The target is a bacterial GCN5-related N-acetyltransferase, a member of a family that moves acetyl groups from acetyl-CoA onto other molecules. The stretch modelled here may be only one domain of it: MIESETMKQQIRLAASEEELISCAKLMAESEPWITLGRGFEQTRKAVHDTSSDLFISLAGEEFTGFIMVQMQGAFRGYIKSFGIMPSWRGRGIGTSLLSFAESYIFKTSPNVFLCVSSFNTSAQGFYAAHGYETIGELKDYIIDGYSEILMRKSVGPLSGYRGDTVAGN

The binder is a nanobody, a single antibody domain that reaches its target mainly through three loops, CDR1, CDR2 and CDR3. The starting design reads: EVQLVESGGGLVQTGGSLRLSCTASGSSFKFVFIGWYRQVPGTQYELVAGIISDGGTIYEDSVKGRFTISRDNAKNTLYLQMNSLKPEDTGMYYCAGAKDIGSGASWGQGTQVTVSS

Predicted structure:
Amino acid sequence: MIESETMKQQIRLAASEEELISCAKLMAESEPWITLGRGFEQTRKAVHDTSSDLFISLAGEEFTGFIMVQMQGAFRGYIKSFGIMPSWRGRGIGTSLLSFAESYIFKTSPNVFLCVSSFNTSAQGFYAAHGYETIGELKDYIIDGYSEILMRKSVGPLSGYRGDTVAGN
Amino acid sequence: EVQLVESGGGLVQTGGSLRLSCTASGSSFKFVFIGWYRQVPGTQYELVAGIISDGGTIYEDSVKGRFTISRDNAKNTLYLQMNSLKPEDTGMYYCAGAKDIGSGASWGQGTQVTVSS
């Protein structure tokens, strides 16, 4: 069906080992994981972390990218990992996945947190242009000589937050 | 694989103006984020202005109201109009961008801007 360019883009939880492995391979072949020295063995373990929600993006049946969200812990609403398949970059999928994750988080929490490696200046610019502010720097956190930049997007204070009450979001 | 080439730098007096250009070659101008960075030697890069694929812009506080970023996708060119220049705007200006999250950044070679007092 050559109307494949109009095939619905779908975002959903990863549902199979095959889909988890696709995410792990994408990480291992992408920045920042390459510069951080995170190979497939480490990324495979990361995608099996049951404390996180792993959403994948599909064009038809083709895997196009992923975003991993952690709703538990000190930074509730944390975007843990995020990547787009090379052949699908530059088509707005990254913006779509980020919007989806923000909507998912904002249903129950007013803050979205993430870290960006200091060497990944284009990602820092991407998040800044999407309303994220730098709130901290974790010097030499993952590898020596590089920081992780902690960024946040907020829609209000935590106290009394009720989230998005519209059903079906 | 994509090459970015900056031009338009130079020497200018305080209060003057410059227009920087950054032309992409090798592939289409499909960046999720592309922007201008500046560096004073021995310092880290500072984002001056950036633009996302749907037209949203961001500016460093010290340049707001003086600098304007724009892009012309038909010409594969990013622009930075710099008005009311100050000596603290002096530095090497780089065009840099990425096609999406998870790609490496493409950087130009830079163009020098020098603002005399």
């Amino acid at each position: 069906m050559i109307e494949s360019e109009t095939m619905k883009q779908q975002i959903r939880l990863a549902a199979s080992e095959e889909e988890l492995i696709s995410c792990a391979k994408l990480m291992a072949e992408s920045e920042p994981w390459i510069t951080l020295g995170r190979g497939f063995e480490q990324t495979r373990k990361a995608v099996h972390d049951t404390s996180s929600d792993l959403f994948i993006s599909l064009a038809g049946e083709e895997f196009t990218g992923f975003i991993m969200v952690q709703m538990q812990g000190a930074f509730r609403g944390y975007i843990k990992s995020f990547g787009i398949m090379p052949s699908w970059r530059g088509r707005g999928i990254g913006t779509s996945l980020l919007s989806f994750a923000e909507s998912y988080i904002f249903k129950t929490s007013p803050n979205v947190f993430l870290c960006v490696s200091s060497f990944n200046t284009s990602a820092q610019g991407f998040y800044a242009a999407h309303g994220y502010e730098t709130i901290g720097e974790l010097k030499d956190y993952i590898i020596d000589g590089y920081s992780e930049i902690l960024m946040r997007k907020s829609v209000g204070p935590l106290s009394g937050y009720r989230g998005d009450t519209v059903a079906g979001n | 694989e994509v090459q970015l080439v900056e031009s338009g730098g130079g020497l200018v007096q305080t209060g003057g103006s410059l227009r920087l250009s950054c032309t992409a070659s090798g592939s289409s101008f499909k960046f999720v984020f592309i922007g201008w960075y500046r560096q004073v030697p021995g310092t880290q890069y500072e984002l001056v202005a950036g633009i996302i694929s749907d037209g949203g812009t961001i500016y460093e506080d010290s340049v707001k109201g003086r600098f304007t970023i724009s892009r012309d996708n038909a010409k594969n060119t990013l622009y930075l109009q710099m008005n009311s220049l100050k000596p603290e705007d002096t530095g090497m200006y780089y065009c840099a961008g990425a096609k999406d999250i998870g790609s490496g950044a493409s950087w130009g070679q830079g163009t020098q801007v020098t603002v005399s007092s």

Residues are numbered straight along each chain, not by an antibody scheme. All the structures here, and every effect on binding described, come from a prediction model; none was measured in a laboratory.

How does the starting design sit? In CDR1, the binder's Val32 and Phe33 lie against the target's helix residue Phe126, and Phe33 also reaches Gly125 and Ala129. In CDR2, Ile52 covers the target's His130 and Ile58 covers Ala128 and Ala129. CDR3 does the most varied work. Its Ile101 rests among the target's Phe82, Ala123, Phe126 and Tyr127, while Lys99, Asp100 and Gly102 hydrogen-bond along two target loops, at Gly90, Arg89 and Glu31. From the framework, Tyr37 hydrogen-bonds through its side chain to the backbone of the target's Thr121. This is our first template.

## G97S

How's binding affected by G97S? Negatively, and by a large margin, in the model's view. The template stays as it is.

What was Gly97 doing? Very little: this CDR3 residue only grazes the target's Ser122. With serine there, the model no longer settles on a trustworthy placement for the binder, so there are no new contacts to read. Serine is small, but it is larger than glycine, and perhaps this spot has little room to spare.

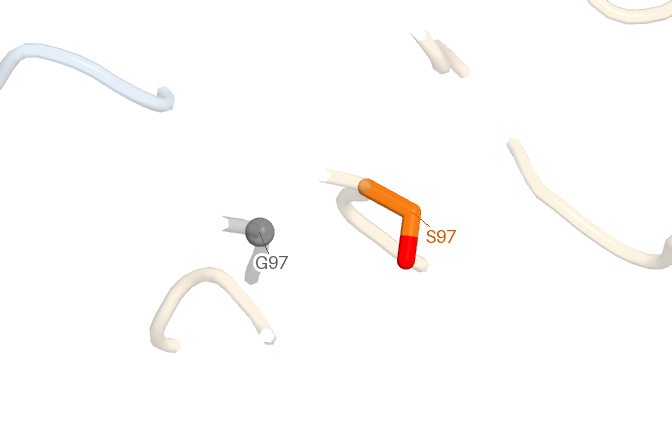
Close-up of G97S, with the old side chain in gray and the new one in orange; no target residue is close enough to be drawn in blue. In every panel, a dashed line is a polar contact in that particular model; the text follows the consensus of the predictions, so the two can differ.

## A105H

Can you tell me, please, whether binding to the target gets worse or better with the A105H variant? Much worse, most likely. The template is unchanged.

Ala105, near the end of CDR3, also has only a light touch on the target's Ser122. Histidine is far bulkier, and once again the predicted placement cannot be trusted. Crowding is a reasonable guess, though without a reliable pose it remains a guess.

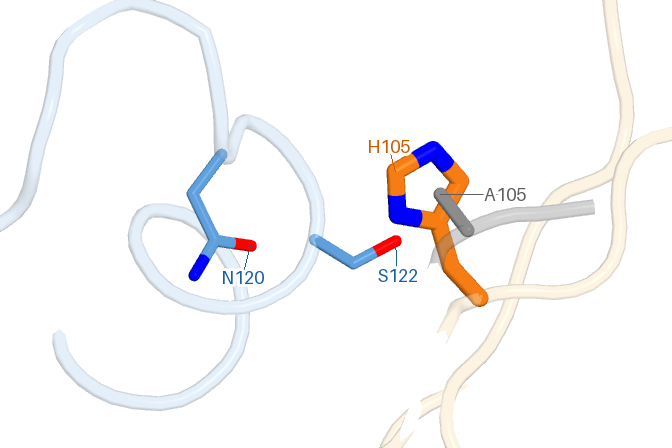
Close-up of A105H, with the target's Asn120 and Ser122.

## K30R and S103G

Real talk, is K30R together with S103G bad news for binding? No, good news: predicted binding rises. Both edits are carried into the template.

At position 30, in CDR1, lysine merely skims the target's Gly90. Arginine keeps the positive charge and hydrogen-bonds through its side chain to Gly90's backbone. At position 103, in CDR3, serine leans on the target's Arg89, and glycine leaves only a slight touch there. The new hydrogen bond may account for the gain, but the edits arrive together, so neither can claim it alone.

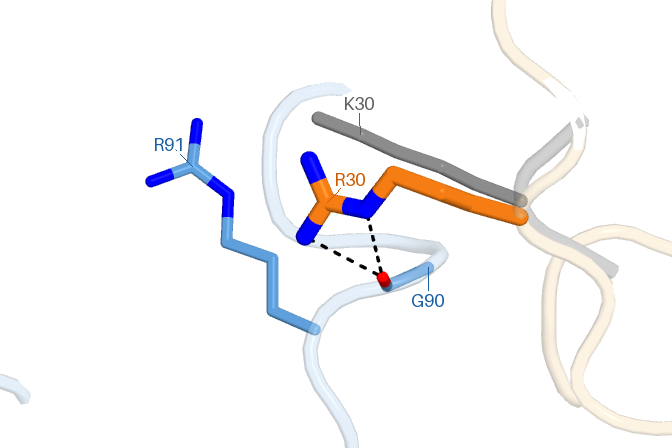
Close-up of K30R, with the target's Gly90 and Arg91.

## A98T and G102P

Is binding to the target diminished in the variant carrying A98T and G102P? Yes, diminished, according to the prediction. The template keeps Ala98 and Gly102.

Look at what each CDR3 position trades. Thr98 rests more firmly on the target's Ser122 than alanine did. Pro102 gains contact with Phe82 and Gly83, but the backbone hydrogen bonds that Gly102 made to Glu31 and Arg89 are gone. Arg30's hydrogen bond to Gly90 disappears too. Proline's ring makes its backbone a poorer hydrogen-bonding partner, which probably explains part of the loss, though the variant doesn't separate the two edits.

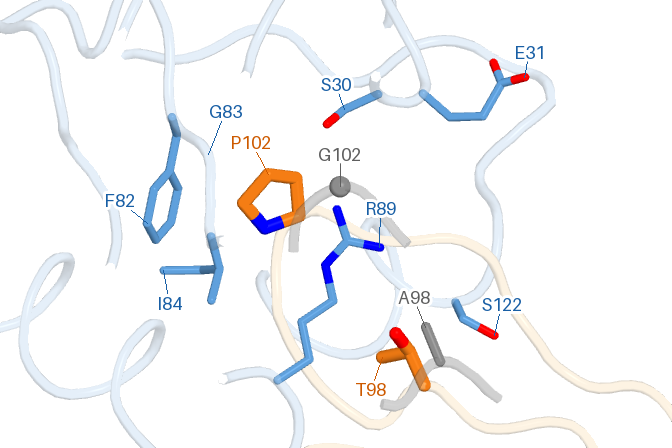
Close-up of G102P and A98T, with the target's Ser30, Glu31, Phe82, Gly83, Ile84, Arg89 and Ser122.

## S53D

How's binding affected by S53D? Positively, and strongly so, by the model's reckoning. Asp53 joins the template.

Ser53 sits in CDR2 and just brushes the target's Thr95, at a helix. Aspartate hydrogen-bonds to that threonine. Meanwhile, Arg30 gives up its hydrogen bond to Gly90 and lies against the same glycine instead. This edit stands alone, so the gain belongs to it, and a polar, charged side chain meeting a polar threonine is a plausible reason.

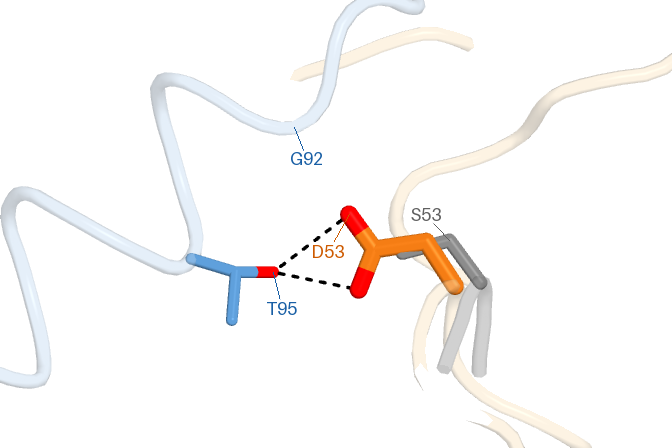
Close-up of S53D, with the target's Gly92 and Thr95.

## V32L and K99Q

Can you tell me, please, whether binding to the target gets worse or better with the variant that pairs V32L with K99Q? Worse, most likely. Val32 and Lys99 stay in the template.

Leu32, in CDR1, still covers the target's Phe126, much as valine did. The visible change is in CDR3: Lys99 pairs backbone to backbone with Gly90, whereas Gln99 only grazes Arg89. Nearby, Asp100 loses its hydrogen bond to the backbone of Gly94, and Arg30 leaves Gly90 and ends up close to Arg91, which carries the same charge. Ala98 does gain a backbone hydrogen bond to Ser122. The lost hydrogen bonds probably outweigh it, but the blame can't be divided between the two edits.

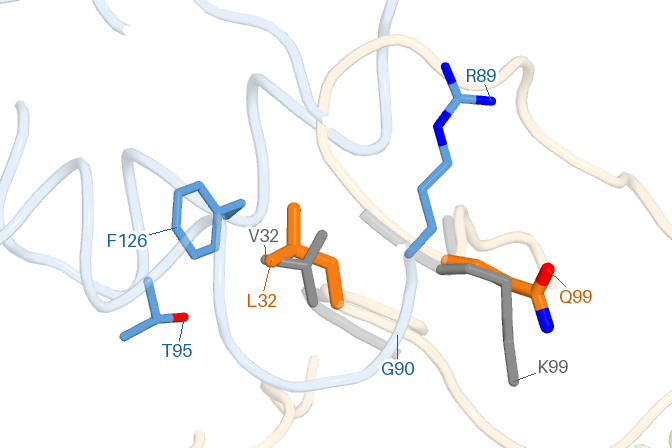
Close-up of V32L and K99Q, with the target's Arg89, Gly90, Thr95 and Phe126.

## I58L and G103N

Real talk, is I58L with G103N bad news for binding? Yes, predicted binding suffers badly. The template does not move.

In the template, Ile58 of CDR2 covers the target's Ala128 and Ala129, and Gly103 of CDR3 lightly meets Glu31 and Arg89. The variant gets no dependable pose, so its contacts can't be compared. Leucine is as greasy as isoleucine and much the same size; asparagine is much larger than glycine. Crowding at 103 is therefore one possibility, but the pair of edits leaves it unproven.

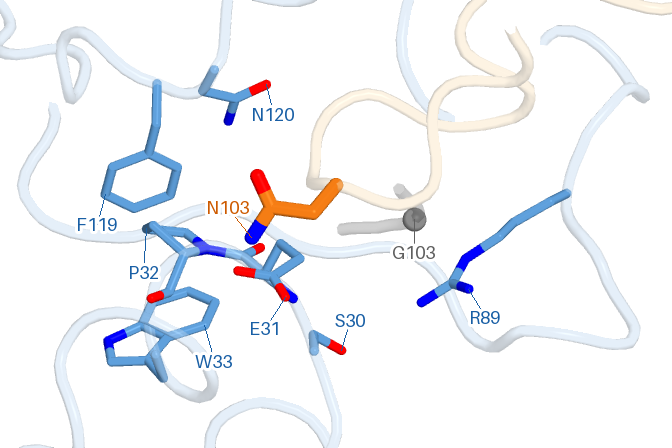
Close-up of G103N, the variant laid onto the earlier design's pose, with the target's Ser30, Glu31, Pro32, Trp33, Arg89, Phe119 and Asn120.

## S28F

Is binding to the target diminished in the S28F variant? Yes, and greatly, as modelled. Ser28 remains in the template.

Here is a puzzle: neither Ser28 nor Phe28, at the start of CDR1, keeps a steady contact with the target. Yet the whole predicted pose shifts. Val32 leaves Phe126 for Arg89, Lys99 loses its backbone pairing with Gly90, and Arg30 comes near the like-charged Arg91 while hydrogen-bonding to the backbone of Ser87. The contacts show what is lost, but not why an edit at 28 should cause it.

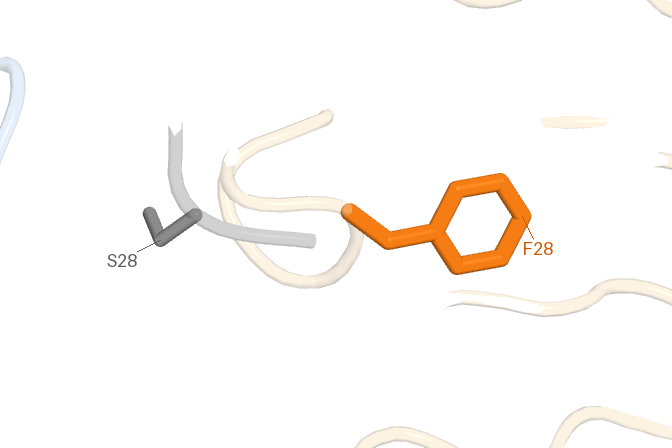
Close-up of S28F, the old binder laid onto the new pose; no target residue is close enough to be drawn.

## G97K

How's binding affected by G97K? Negatively, and severely, the model suggests. Gly97 stays.

Lysine is long and charged, yet it finds no steady partner on the target. The pose shifts around it: Lys99 loses its backbone pairing with Gly90, Asp100 comes away from Ile84, and Arg30 nears Arg91. Asp53 gains a backbone pairing with Gly92, which evidently doesn't compensate. As with serine at this position, a side chain larger than glycine's may simply not fit well.

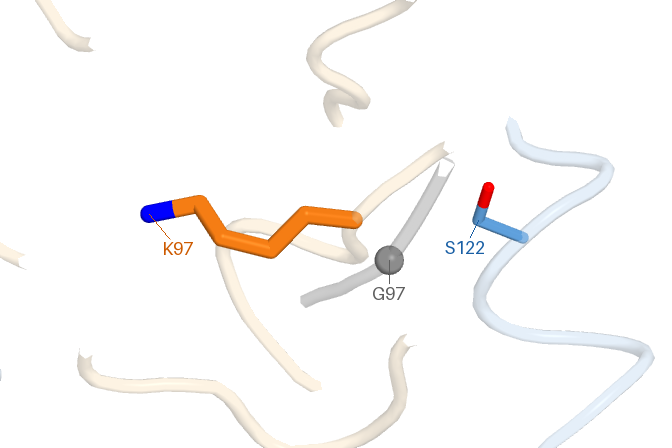
Close-up of G97K, with the target's Ser122.

## R30I and G103N

Can you tell me, please, whether binding to the target gets worse or better when R30I and G103N are combined? Much worse, most likely. The template keeps Arg30 and Gly103.

Arg30 lies along the target's Gly90 and Arg91, and Gly103 skims Glu31 and Arg89. Isoleucine removes the charge and polarity at 30, while asparagine adds bulk at 103. No reliable pose comes back, so either change, or both, could be responsible.

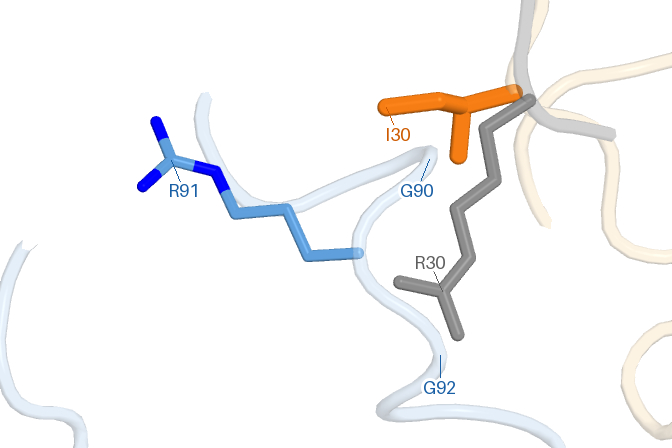
Close-up of R30I, the variant laid onto the earlier design's pose, with the target's Gly90, Arg91 and Gly92.

## D53I and I58Q

Real talk, is D53I plus I58Q bad news for binding? Yes, very bad: predicted binding drops steeply. The template stands.

Both edits lie in CDR2, and each reverses the chemistry of its position. Isoleucine cannot make the side-chain hydrogen bond that Asp53 makes to the target's Thr95. Glutamine puts a polar group where Ile58 covers Ala128 and Ala129. Either mismatch could hurt, but the model offers no trustworthy pose in which to weigh them.

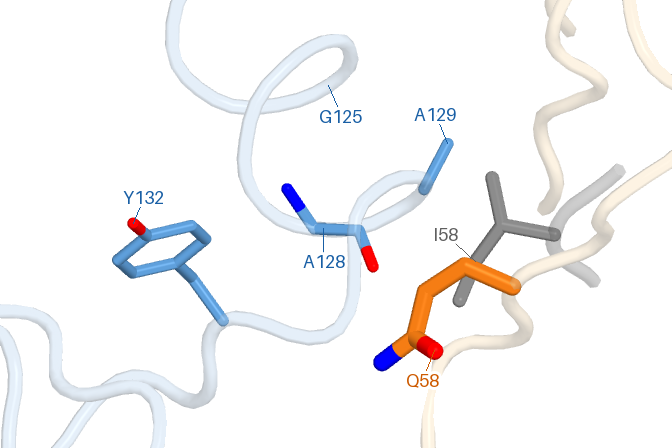
Close-up of I58Q, with the target's Gly125, Ala128, Ala129 and Tyr132.

## F33M and G102T

Is binding to the target diminished in the variant with F33M and G102T? Yes, heavily, on the model's account. Neither edit is kept.

Phe33 of CDR1 lies across the target's Ser122, Gly125 and Phe126. Methionine is also hydrophobic but has no aromatic ring. Gly102 holds Glu31 and Arg89 through its backbone, and threonine adds a side chain there. The pose is again unreliable, so the loss of the ring and the added bulk both remain candidates.

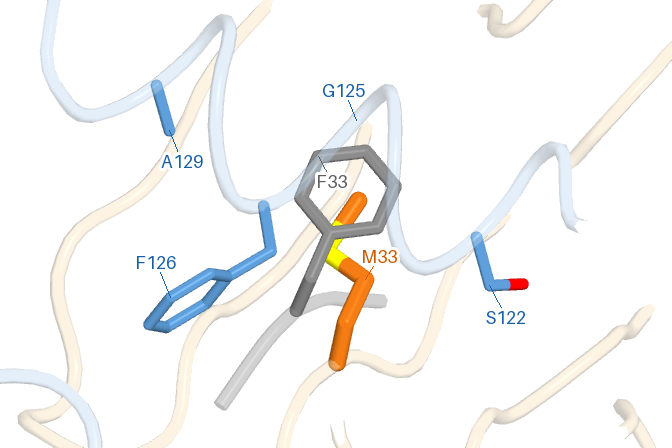
Close-up of F33M, with the target's Ser122, Gly125, Phe126 and Ala129.

## A105S

How's binding affected by A105S? Positively, the prediction says. Ser105 enters the template.

Remember that Ala105 only grazes the target's Ser122. Serine's side chain hydrogen-bonds to that residue twice over, to its backbone and to its side chain, and Gly97 adds a backbone hydrogen bond to it as well. The edit is made alone, so the gain is its own. A small polar group facing a polar serine is the likely reason.

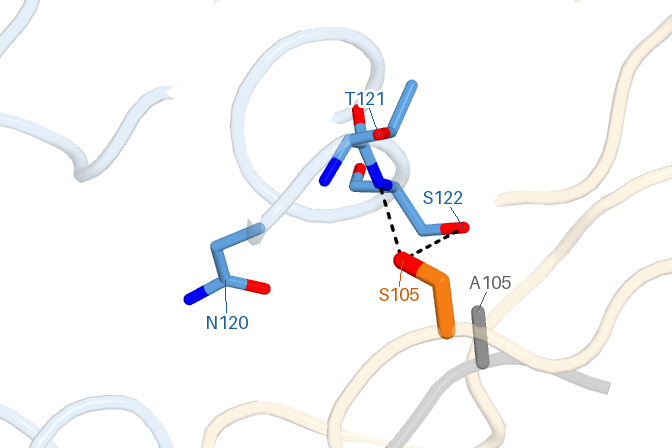
Close-up of A105S, with the target's Asn120, Thr121 and Ser122.

## G102S

Can you tell me, please, whether binding to the target gets worse or better with the G102S variant? Worse, most likely. Gly102 stays in the template.

Doesn't Ser102 gain something? It does: its side chain hydrogen-bonds to Arg89 and to the backbone of Ile84. But its backbone pairing with Glu31 passes to Gly103, Ile101 loses its own backbone pairing with Ile84, Gly97 loses its hydrogen bond to Ser122, and Phe33 leaves Ala129. The new bonds seem to cost more around them than they bring.

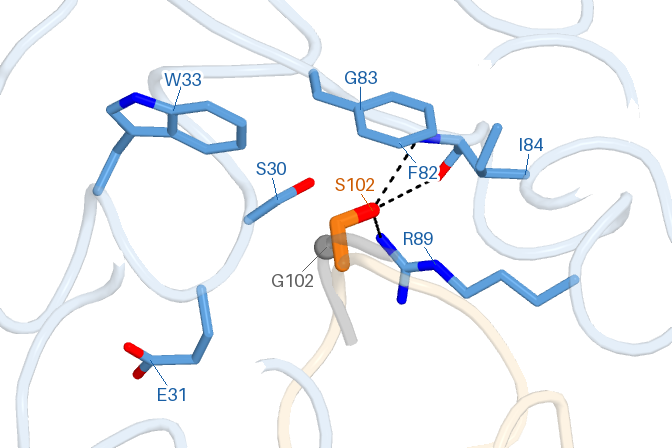
Close-up of G102S, with the target's Ser30, Glu31, Trp33, Phe82, Gly83, Ile84 and Arg89.

## R30S and I58Q

Real talk, is R30S alongside I58Q bad news for binding? Yes, predicted binding suffers greatly. The template remains as it was.

Serine is shorter than Arg30 and uncharged, so it offers less to the target's Gly90. Gln58 again sets polarity against Ala128 and Ala129. With no dependable pose, the two effects can't be told apart.

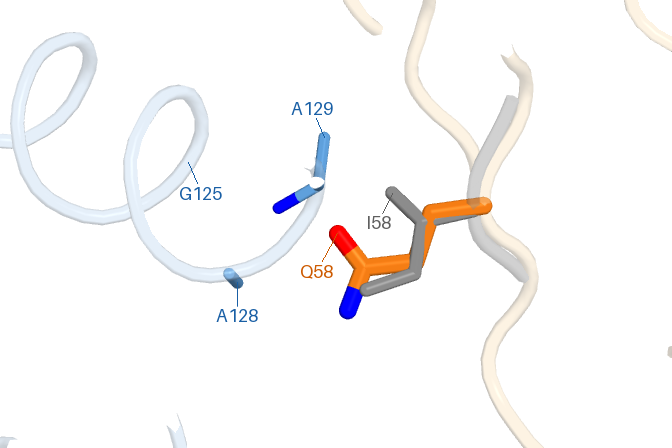
Close-up of I58Q, the variant laid onto the earlier design's pose, with the target's Gly125, Ala128 and Ala129.

## Where the template ends up

The best design overall is the one that took in A105S, on top of K30R, S103G and S53D. It is predicted to bind far better than the starting design: EVQLVESGGGLVQTGGSLRLSCTASGSSFRFVFIGWYRQVPGTQYELVAGIIDDGGTIYEDSVKGRFTISRDNAKNTLYLQMNSLKPEDTGMYYCAGAKDIGGGSSWGQGTQVTVSS

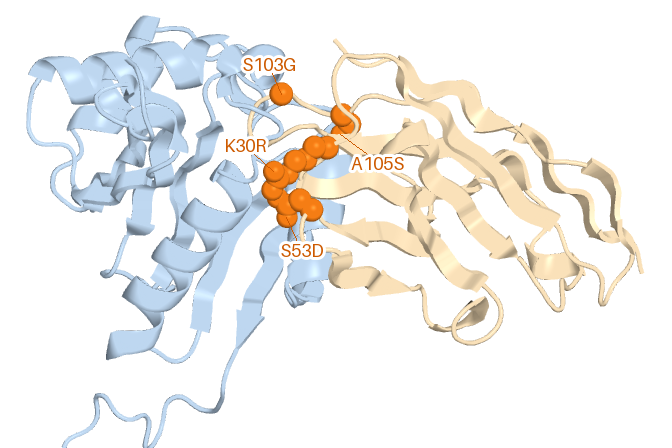
The whole final complex, with the target in pale blue, the binder in pale orange and the side chains that differ from the start as orange spheres.

## What does this target want from a binder?

The predictions favor small polar or charged groups where the target offers a polar partner. Aspartate at 53 suits Thr95, and serine at 105 suits Ser122; each gains on its own. Histidine at 105 fares far worse, so size matters there too.

Against the helix carrying Phe126, Ala128 and Ala129, they favor keeping the hydrophobic residues Val32, Phe33 and Ile58. Every replacement tried at these positions loses, but always beside another edit, so this advice is tentative.

In CDR3, keep glycine at 97, where both serine and lysine do badly alone. Keep it at 102 as well: serine loses alone, and proline and threonine lose in company. Glycine at 103 looks sensible, with less certainty, as does arginine at 30 beside Gly90. Keep Lys99 and Asp100, whose hydrogen bonds hold the loop around Gly90.

What should you avoid? Bulk at 97 and 105, and phenylalanine at 28, even though that residue has no steady contact with the target. And don't judge an edit by its new hydrogen bonds alone: G102S gains some and is still predicted to bind worse.